The target is a bacterial polymerase beta nucleotidyltransferase domain-containing protein.

Target sequence: MDTETIKKIIQESNITRSEIEKKPIIAIYLFGSYAKGKEKAKSDIDLAFVFDERFYKEDPFRALQEAELLGSEIGKMMHKAVDVVILNGASLSFAYYTVRNGICLYEIGTVNRILYEVTLDNKYQDFMPFIKELRDIKRRILIGRD

Starting antibody Fv (each chain numbered sequentially, with heavy residues marked H:, light residues L: and target residues unprefixed): VH: QVQLQESGPGLVKPSETLSLTCTVSGFSYSNDQYHWVRQAPGKGLEWLGVILDSGHAKYNTPFTSRLTISVDTSKNQFSLKLSSVTAADTAVYYCARYTSSYSIHWGQGTLVTVSS VL: EIVLTQSPDFQSVTPKEKVTITCRASQSVKSYLHWYQQKPDQSPKLLIKHASFLQSGIPSRFSGSGSGTDFTLTINSLEAEDAATYYCQQYYKSIITFGQGTKLEIK

Here is the predicted structure of the unmutated complex.
Amino acid sequence: MDTETIKKIIQESNITRSEIEKKPIIAIYLFGSYAKGKEKAKSDIDLAFVFDERFYKEDPFRALQEAELLGSEIGKMMHKAVDVVILNGASLSFAYYTVRNGICLYEIGTVNRILYEVTLDNKYQDFMPFIKELRDIKRRILIGRD
Amino acid sequence: QVQLQESGPGLVKPSETLSLTCTVSGFSYSNDQYHWVRQAPGKGLEWLGVILDSGHAKYNTPFTSRLTISVDTSKNQFSLKLSSVTAADTAVYYCARYTSSYSIHWGQGTLVTVSS
Amino acid sequence: EIVLTQSPDFQSVTPKEKVTITCRASQSVKSYLHWYQQKPDQSPKLLIKHASFLQSGIPSRFSGSGSGTDFTLTINSLEAEDAATYYCQQYYKSIITFGQGTKLEIK
């Protein structure tokens, strides 16, 4: 329900859509409680942004400010608090699960989004054996007292 | 609710390094912004710099040669080191966390006095 | 460097009156401007984000407007608890600066 409204704002509002297209944004995902249909009355809307990698690396703080401004405009229209995150600088696990469990609200091009998602998945799968080993070591240290 | 607490020595001698730590009640791995701001007695607010949880930092121009901000996510801490201090660096130092939910959370502030 | 100049530096105001504080930027900061309230011996408190978005828990008598170089904080029907120093803050181009502050006193 609120997912459809957020989609309408992003896709059908000429002002909001135009502002998104002026920025080097690859994709926008809805995640969190709204993406799962488990939102409560005070739940924040969670939006995840993927920027062009070169743009992000040049100035990560500018990317954050641009995402926050867009989130504020969406939040004003929705009368809801909007939380924004940038996946370019997030942990690999967070980005992977956000994309996997999220709903794509905007993409600059389907090929661009799919390439991002495939690249992310490949990095995550290459990393997982190492992370599992570290988690097992940490678990043995913590649980060994029980 | 996010809480921030500054800690460090309240008295630093001229020419030494001022070192402060801010403990946060939980880091986000979503690029929240972690700021240092100071306020000299009776004066306005002065931004020192910011660090992301990824380690990307940016400093106010007058401080680029003397200031280092760092983050240790395993300890839920970010830190400030300001070298070669003078009496002009006497101030209340605030740490602050800027979240994506349009809120910023400030620590209580800690007074650092630079005096012989 | 983007300089923020607030006006006035100081104002003594009767309760229930409307107060206007201005912030002028030396170059365009678009809408990347915040307003803070700071009471004596307290940390700054965010009132308005992105020029016009009132923060949760802030009374509706506070409002912000403007874009580019000219910004305004308005307090409709001033209350005694609003005695404080008010700062504008810009964060355009990833460099943050504060205005010099405006001190409000209540008669």
């Amino acid at each position: 329900m609120d997912t459809e409204t957020i989609k309408k704002i992003i896709q059908e509002s000429n002002i909001t859509r135009s502002e998104i297209e002026k920025k080097p944004i690859i994709a926008i995902y809805l995640f969190g409680s709204y993406a799962k249909g488990k939102e409560k009355a005070k739940s924040d809307i969670d939006l995840a942004f993927v920027f062009d990698e070169r743009f992000y690396k040049e100035d990560p703080f500018r990317a954050l400010q641009e995402a926050e401004l867009l989130g504020s405009e969406i939040g004003k229209m929705m009368h809801k608090a909007v939380d924004v995150v940038i996946l370019n600088g997030a942990s690999l696990s967070f980005a992977y699960y956000t994309v996997r469990n999220g709903i794509c609200l905007y993409e600059i091009g389907t090929v661009n989004r799919i390439l991002y998602e495939v690249t992310l998945d490949n990095k995550y799968q290459d990393f997982m054996p190492f992370i599992k080993e570290l988690r097992d070591i940490k678990r043995r240290i913590l649980i060994g007292r029980d | 609710q996010v809480q921030l607490q500054e800690s460090g020595p309240g008295l630093v001698k001229p020419s030494e390094t001022l070192s402060l730590t801010c403990t946060v009640s939980g880091f986000s791995y979503s690029n929240d912004q972690y700021h240092w701001v100071r306020q000299a007695p009776g004066k306005g607010l002065e931004w020192l710099g910011v660090i992301l949880d990824s380690g990307h930092a940016k400093y106010n121009t007058p401080f680029t040669s003397r200031l280092t901000i760092s983050v240790d996510t395993s300890k839920n801490q970010f830190s400030l080191k300001l070298s070669s201090v003078t009496a002009a660096d006497t101030a209340v130092y605030y740490c602050a966390r800027y979240t994506s939910s349009y809120s910023i959370h400030w620590g209580q502030g800690t007074l650092v006095t630079v005096s012989s | 460097e983007i300089v923020l100049t607030q006006s006035p530096d100081f104002q003594s105001v009767t309760p229930k009156e409307k107060v206007t504080i201005t912030c002028r930027a030396s170059q365009s900061v678009k809408s990347y401007l915040h307003w803070y309230q700071q009471k004596p011996d307290q940390s700054p408190k965010l009132l308005i984000k992105h020029a016009s978005f009132l923060q949760s828990g802030i009374p509706s008598r506070f409002s912000g407007s403007g874009s580019g170089t000219d910004f305004t904080l308005t307090i409709n029907s001033l209350e005694a608890e609003d005695a404080a120093t008010y700062y504008c803050q810009q964060y355009y181009k990833s460099i943050i600066t504060f205005g010099q502050g405006t001190k409000l006193e209540i008669k």

All structures and changes in binding described here are predictions, not measurements.

## H:N31E

H:N31 in CDR-H1 hydrogen-bonds to Y56 and rests against G89. What happens when H:N31E puts a longer, acidic side chain there?

The calculation has no preference, and the starting design remains the current lead. Glutamate keeps the bond to Y56 but leaves G89, which suggests that this second contact is dispensable.

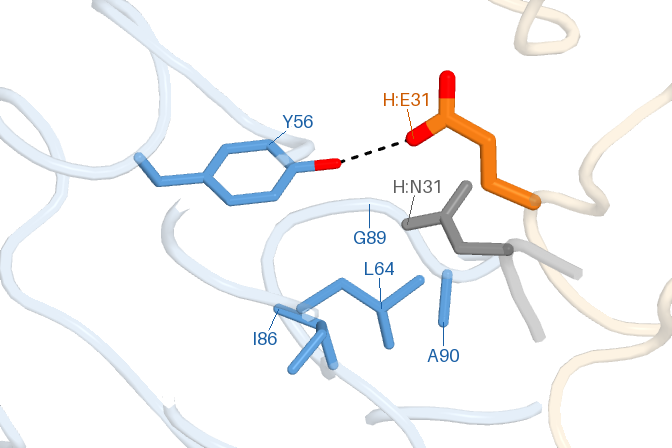
H:N31E is shown near Y56 and G89, with the old side chain gray, the new one orange and target residues blue. Dashes in these pictures mark polar contacts in a single prediction; the text follows the consensus of the predictions, so the two can differ.

## H:L52D + H:S100R

H:L52 in CDR-H2 lies against P60, F61 and L64, while H:S100 in CDR-H3 hydrogen-bonds to the V84 backbone. Does charging both positions with H:L52D + H:S100R help?

Predicted binding is about the same. Aspartate touches only F61, and arginine trades the backbone bond for salt bridges to D46 and D83. A gain may be offsetting a loss, but the pair cannot establish that.

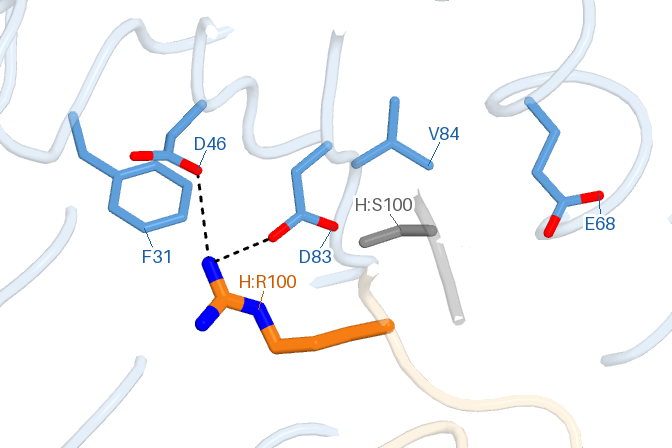
H:S100R is shown with D46, D83 and V84.

## H:H56Y

H:H56 in CDR-H2 touches P60. What does the larger ring of H:H56Y do?

This variant comes out level with the current lead and is set aside. Tyrosine hydrogen-bonds to D59 and spreads over D59, P60 and F61, while H:Y102 loses its bond to the S72 backbone. Extra local contacts need not improve the whole.

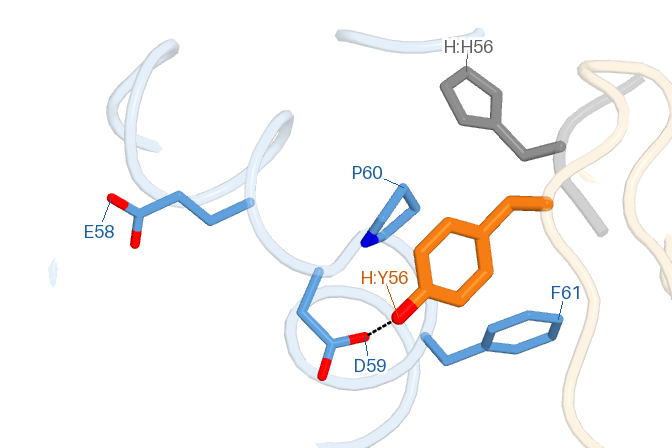
H:H56Y appears beside D59, P60 and F61.

## H:V50T

H:V50 in CDR-H2 sits against F61. Does it matter if H:V50T exchanges a methyl group for a hydroxyl?

It makes no appreciable difference to the calculation. Threonine still meets F61, probably because it shares valine's branched shape.

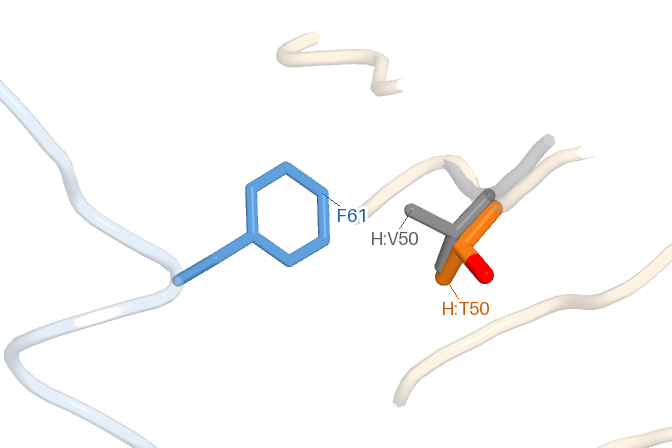
H:V50T is drawn next to F61.

## L:Y92H

L:Y92 in CDR-L3 only grazes Q65. How does the smaller ring of L:Y92H fare?

It is neither favored nor disfavored. Histidine also just brushes Q65, so this side chain seems to contribute little.

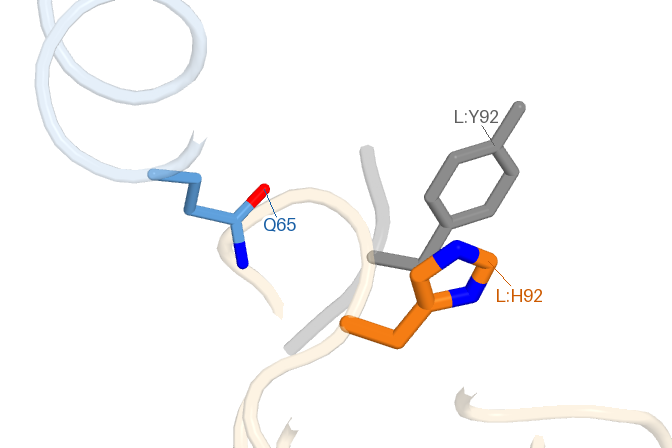
L:Y92H is shown beside Q65.

## H:Y98N + H:S100I

In CDR-H3, H:Y98 lies against E68 and hydrogen-bonds to it, and H:S100 bonds to the V84 backbone. What follows from H:Y98N + H:S100I?

The prediction hardly moves. Asparagine scarcely reaches E68, isoleucine leans on V85, and some contacts with S72 and V82 disappear elsewhere. The contacts do not readily explain why these losses are tolerated.

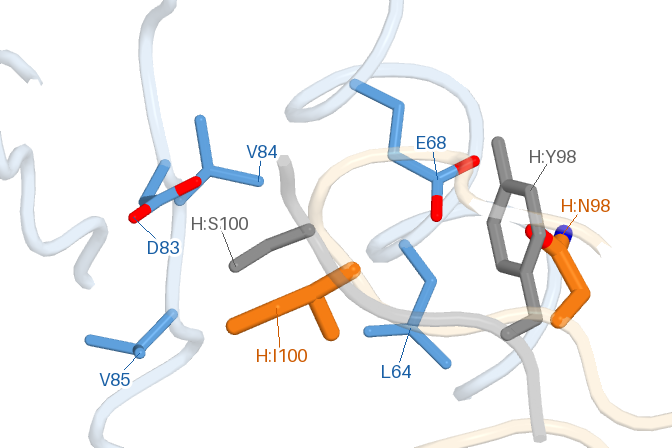
H:Y98N + H:S100I is shown with E68, V84 and V85.

## H:N31Y

Return to H:N31 and its contacts with Y56 and G89. Can an aromatic ring, through H:N31Y, take its place?

The variant is disfavored by the calculation. The tyrosine cannot be placed reliably, so any explanation is tentative. Since glutamate is tolerated, the trouble may be the ring's rigid bulk.

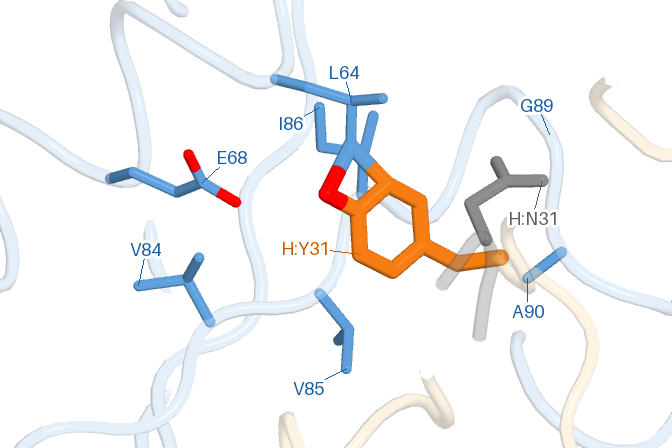
H:N31Y is drawn with L64, V85, I86 and G89.

## H:K58R

H:K58 in CDR-H2 forms a salt bridge with D59 and touches F61. How does H:K58R, with a broader positive group, compare?

The two are about equal in predicted binding. Arginine preserves both interactions, suggesting that either cation serves, although contacts with V82 and V84 drop away elsewhere.

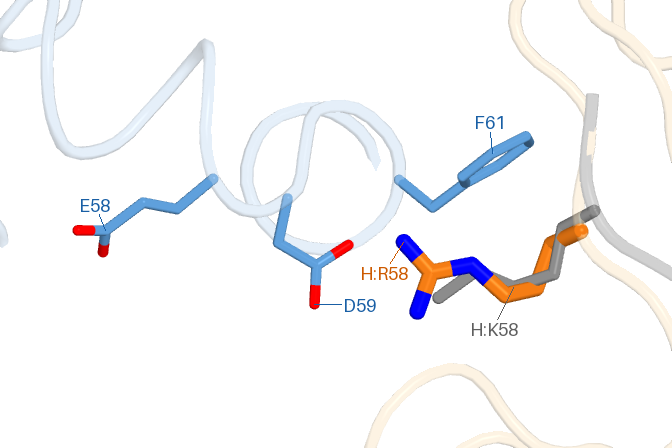
H:K58R appears with E58, D59 and F61.

## H:K58F

The current lead still has lysine meeting D59 and F61. What if H:K58F substitutes an uncharged ring?

The calculation strongly disfavors it, and the phenylalanine's position is uncertain. Given that arginine is accepted, losing the positive partner for D59 is the likely cause.

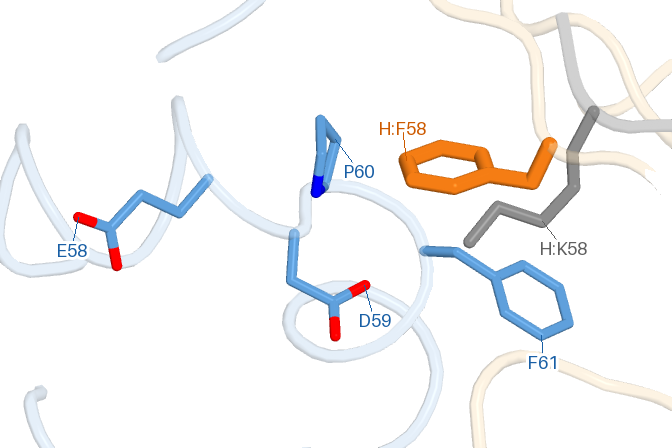
H:K58F is shown with D59, P60 and F61.

## H:S30D + L:S94G

H:S30 in CDR-H1 touches V85, and L:S94 in CDR-L3 touches F61. What comes of replacing both serines with H:S30D + L:S94G?

Computed binding stays much as it is. Aspartate meets A90 and hydrogen-bonds to the S91 backbone, while the backbones of L:G94 and L:K93 bond to Q65. These contacts may simply compensate for the old ones.

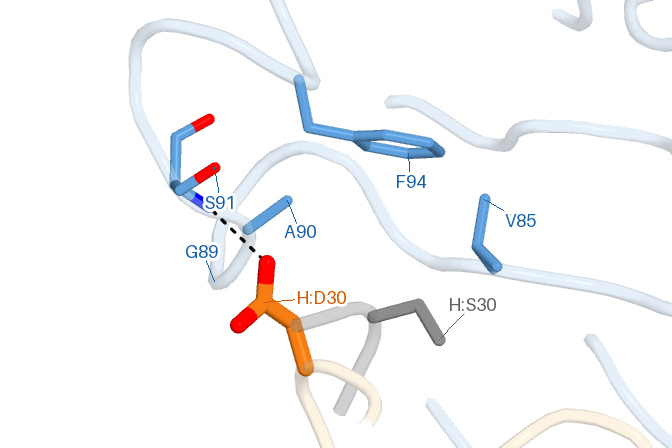
H:S30D is drawn with V85, A90 and S91.

## H:N31L + H:Q33Y

In CDR-H1, H:N31 contacts Y56 and G89, and H:Q33 rests on L64. Does H:N31L + H:Q33Y, a more hydrophobic pair, suit this surface?

This variant is heavily disfavored by the calculation, and neither new residue has a dependable placement. Crowding or lost hydrogen bonding could be responsible, but neither edit can be blamed alone.

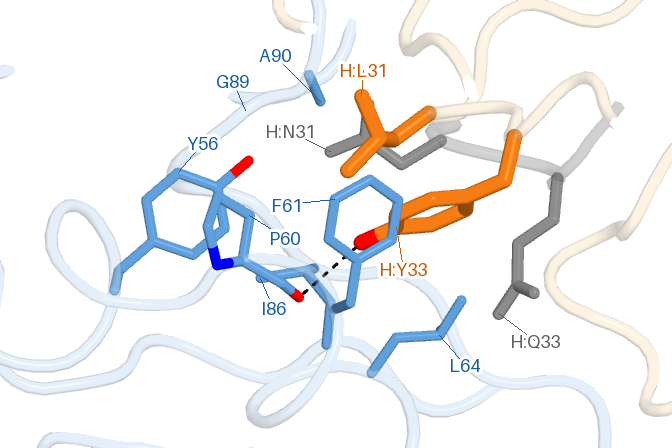
H:N31L + H:Q33Y is shown with Y56, F61, L64 and G89.

## H:S54T + L:S31K

H:S54 in CDR-H2 has no consistent target contact, and L:S31 in CDR-L1 only skims L69. What does H:S54T + L:S31K change at these margins?

The pair is favored by the calculation and becomes the current lead. Threonine reaches G89, lysine finds no regular partner, and L:H50 gains contact with L69. A closer fit at the rim may explain the result, though the edits' contributions cannot be separated.

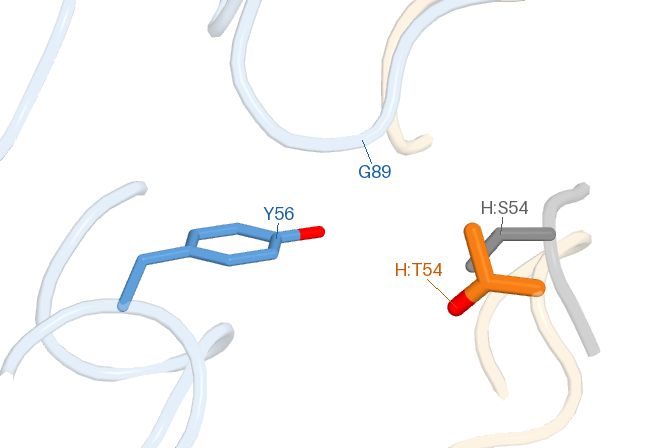
H:S54T appears near Y56 and G89.

## H:Y102D

H:Y102 in CDR-H3 touches S72 and V82 in the starting design but has no lasting contact in the current lead. How does H:Y102D, a small acid for a large ring, fare?

The calculation favors it, and it joins the current lead. Aspartate makes no stable contact either, but H:S100 now bonds to E68 and touches D83, and H:N31 bonds to the N88 backbone. The benefit may be indirect, through the way the loops settle.

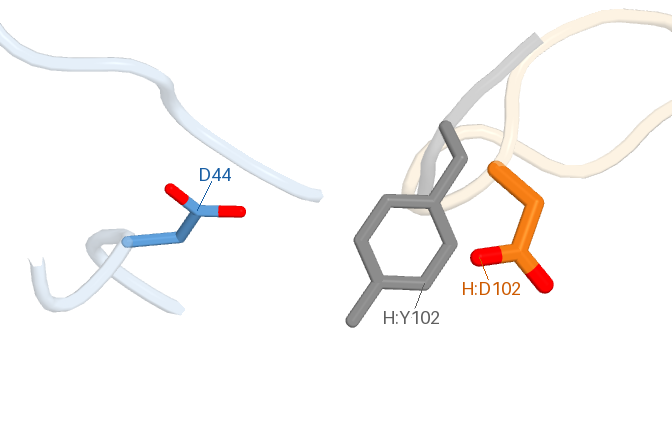
H:Y102D is drawn with D44.

## H:H56Y in a different background

In the current lead, H:H56 touches both P60 and F61. What does H:H56Y do here?

This time it is favored by the calculation and is kept. Tyrosine again bonds to D59 and rests on P60. H:Q33 gains contact with F61 and L64, and H:N31 with V85, while hydrogen bonds from H:N31 to Y56 and N88 and from H:Y29 to S91 are lost. Because the D59 bond also forms in the earlier, neutral variant, the benefit probably depends on the surrounding edits.

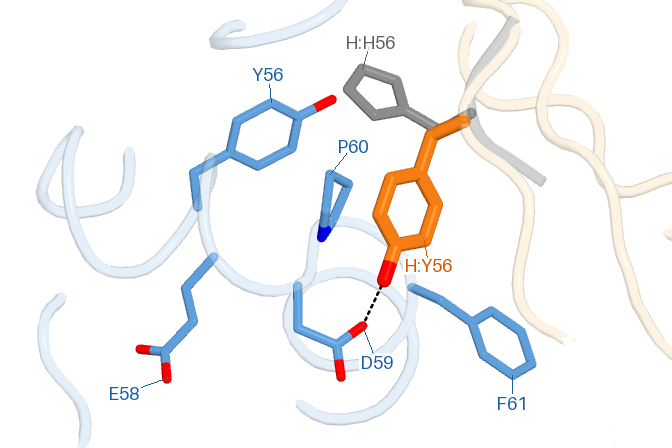
H:H56Y is shown with target residues Y56, D59, P60 and F61.

## What the target asks of a binder

The best design carries H:S54T + H:H56Y + H:Y102D + L:S31K. The calculation strongly favors it over the start and models its interface with confidence.

Final sequence: VH: QVQLQESGPGLVKPSETLSLTCTVSGFSYSNDQYHWVRQAPGKGLEWLGVILDTGYAKYNTPFTSRLTISVDTSKNQFSLKLSSVTAADTAVYYCARYTSSDSIHWGQGTLVTVSS VL: EIVLTQSPDFQSVTPKEKVTITCRASQSVKKYLHWYQQKPDQSPKLLIKHASFLQSGIPSRFSGSGSGTDFTLTINSLEAEDAATYYCQQYYKSIITFGQGTKLEIK

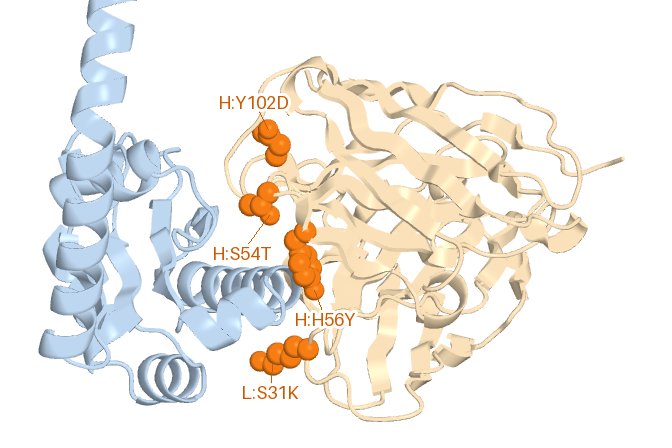
The whole complex shows the target in pale blue, the binder in pale orange and the edited side chains as orange spheres.

The predictions favor a binder that covers the hydrophobic patch of P60, F61 and L64 and meets the nearby acids with polar partners. H:Q33, H:H35, H:V50, H:L52 and L:I96 provide the cover. D59 is best supported as a requirement: it calls for lysine or arginine at H:58 and, in the right background, tyrosine at H:56.

Along the target helix, L:Y91 and L:S94 bond to Q65, L:Y32 to E66, H:Y98 and H:S100 to E68, and L:H50 to S72. In the final model, L:K49 and L:K31 also form salt bridges with E68 and E73, respectively. None of these contacts is tested alone, and H:98 and H:100 tolerate joint replacement.

The predictions also favor aspartate over tyrosine at H:102, threonine at H:54 together with lysine at L:31, and a modestly sized polar residue at H:31. They argue against phenylalanine at H:58, tyrosine at H:31, and the combination of leucine at H:31 with tyrosine at H:33.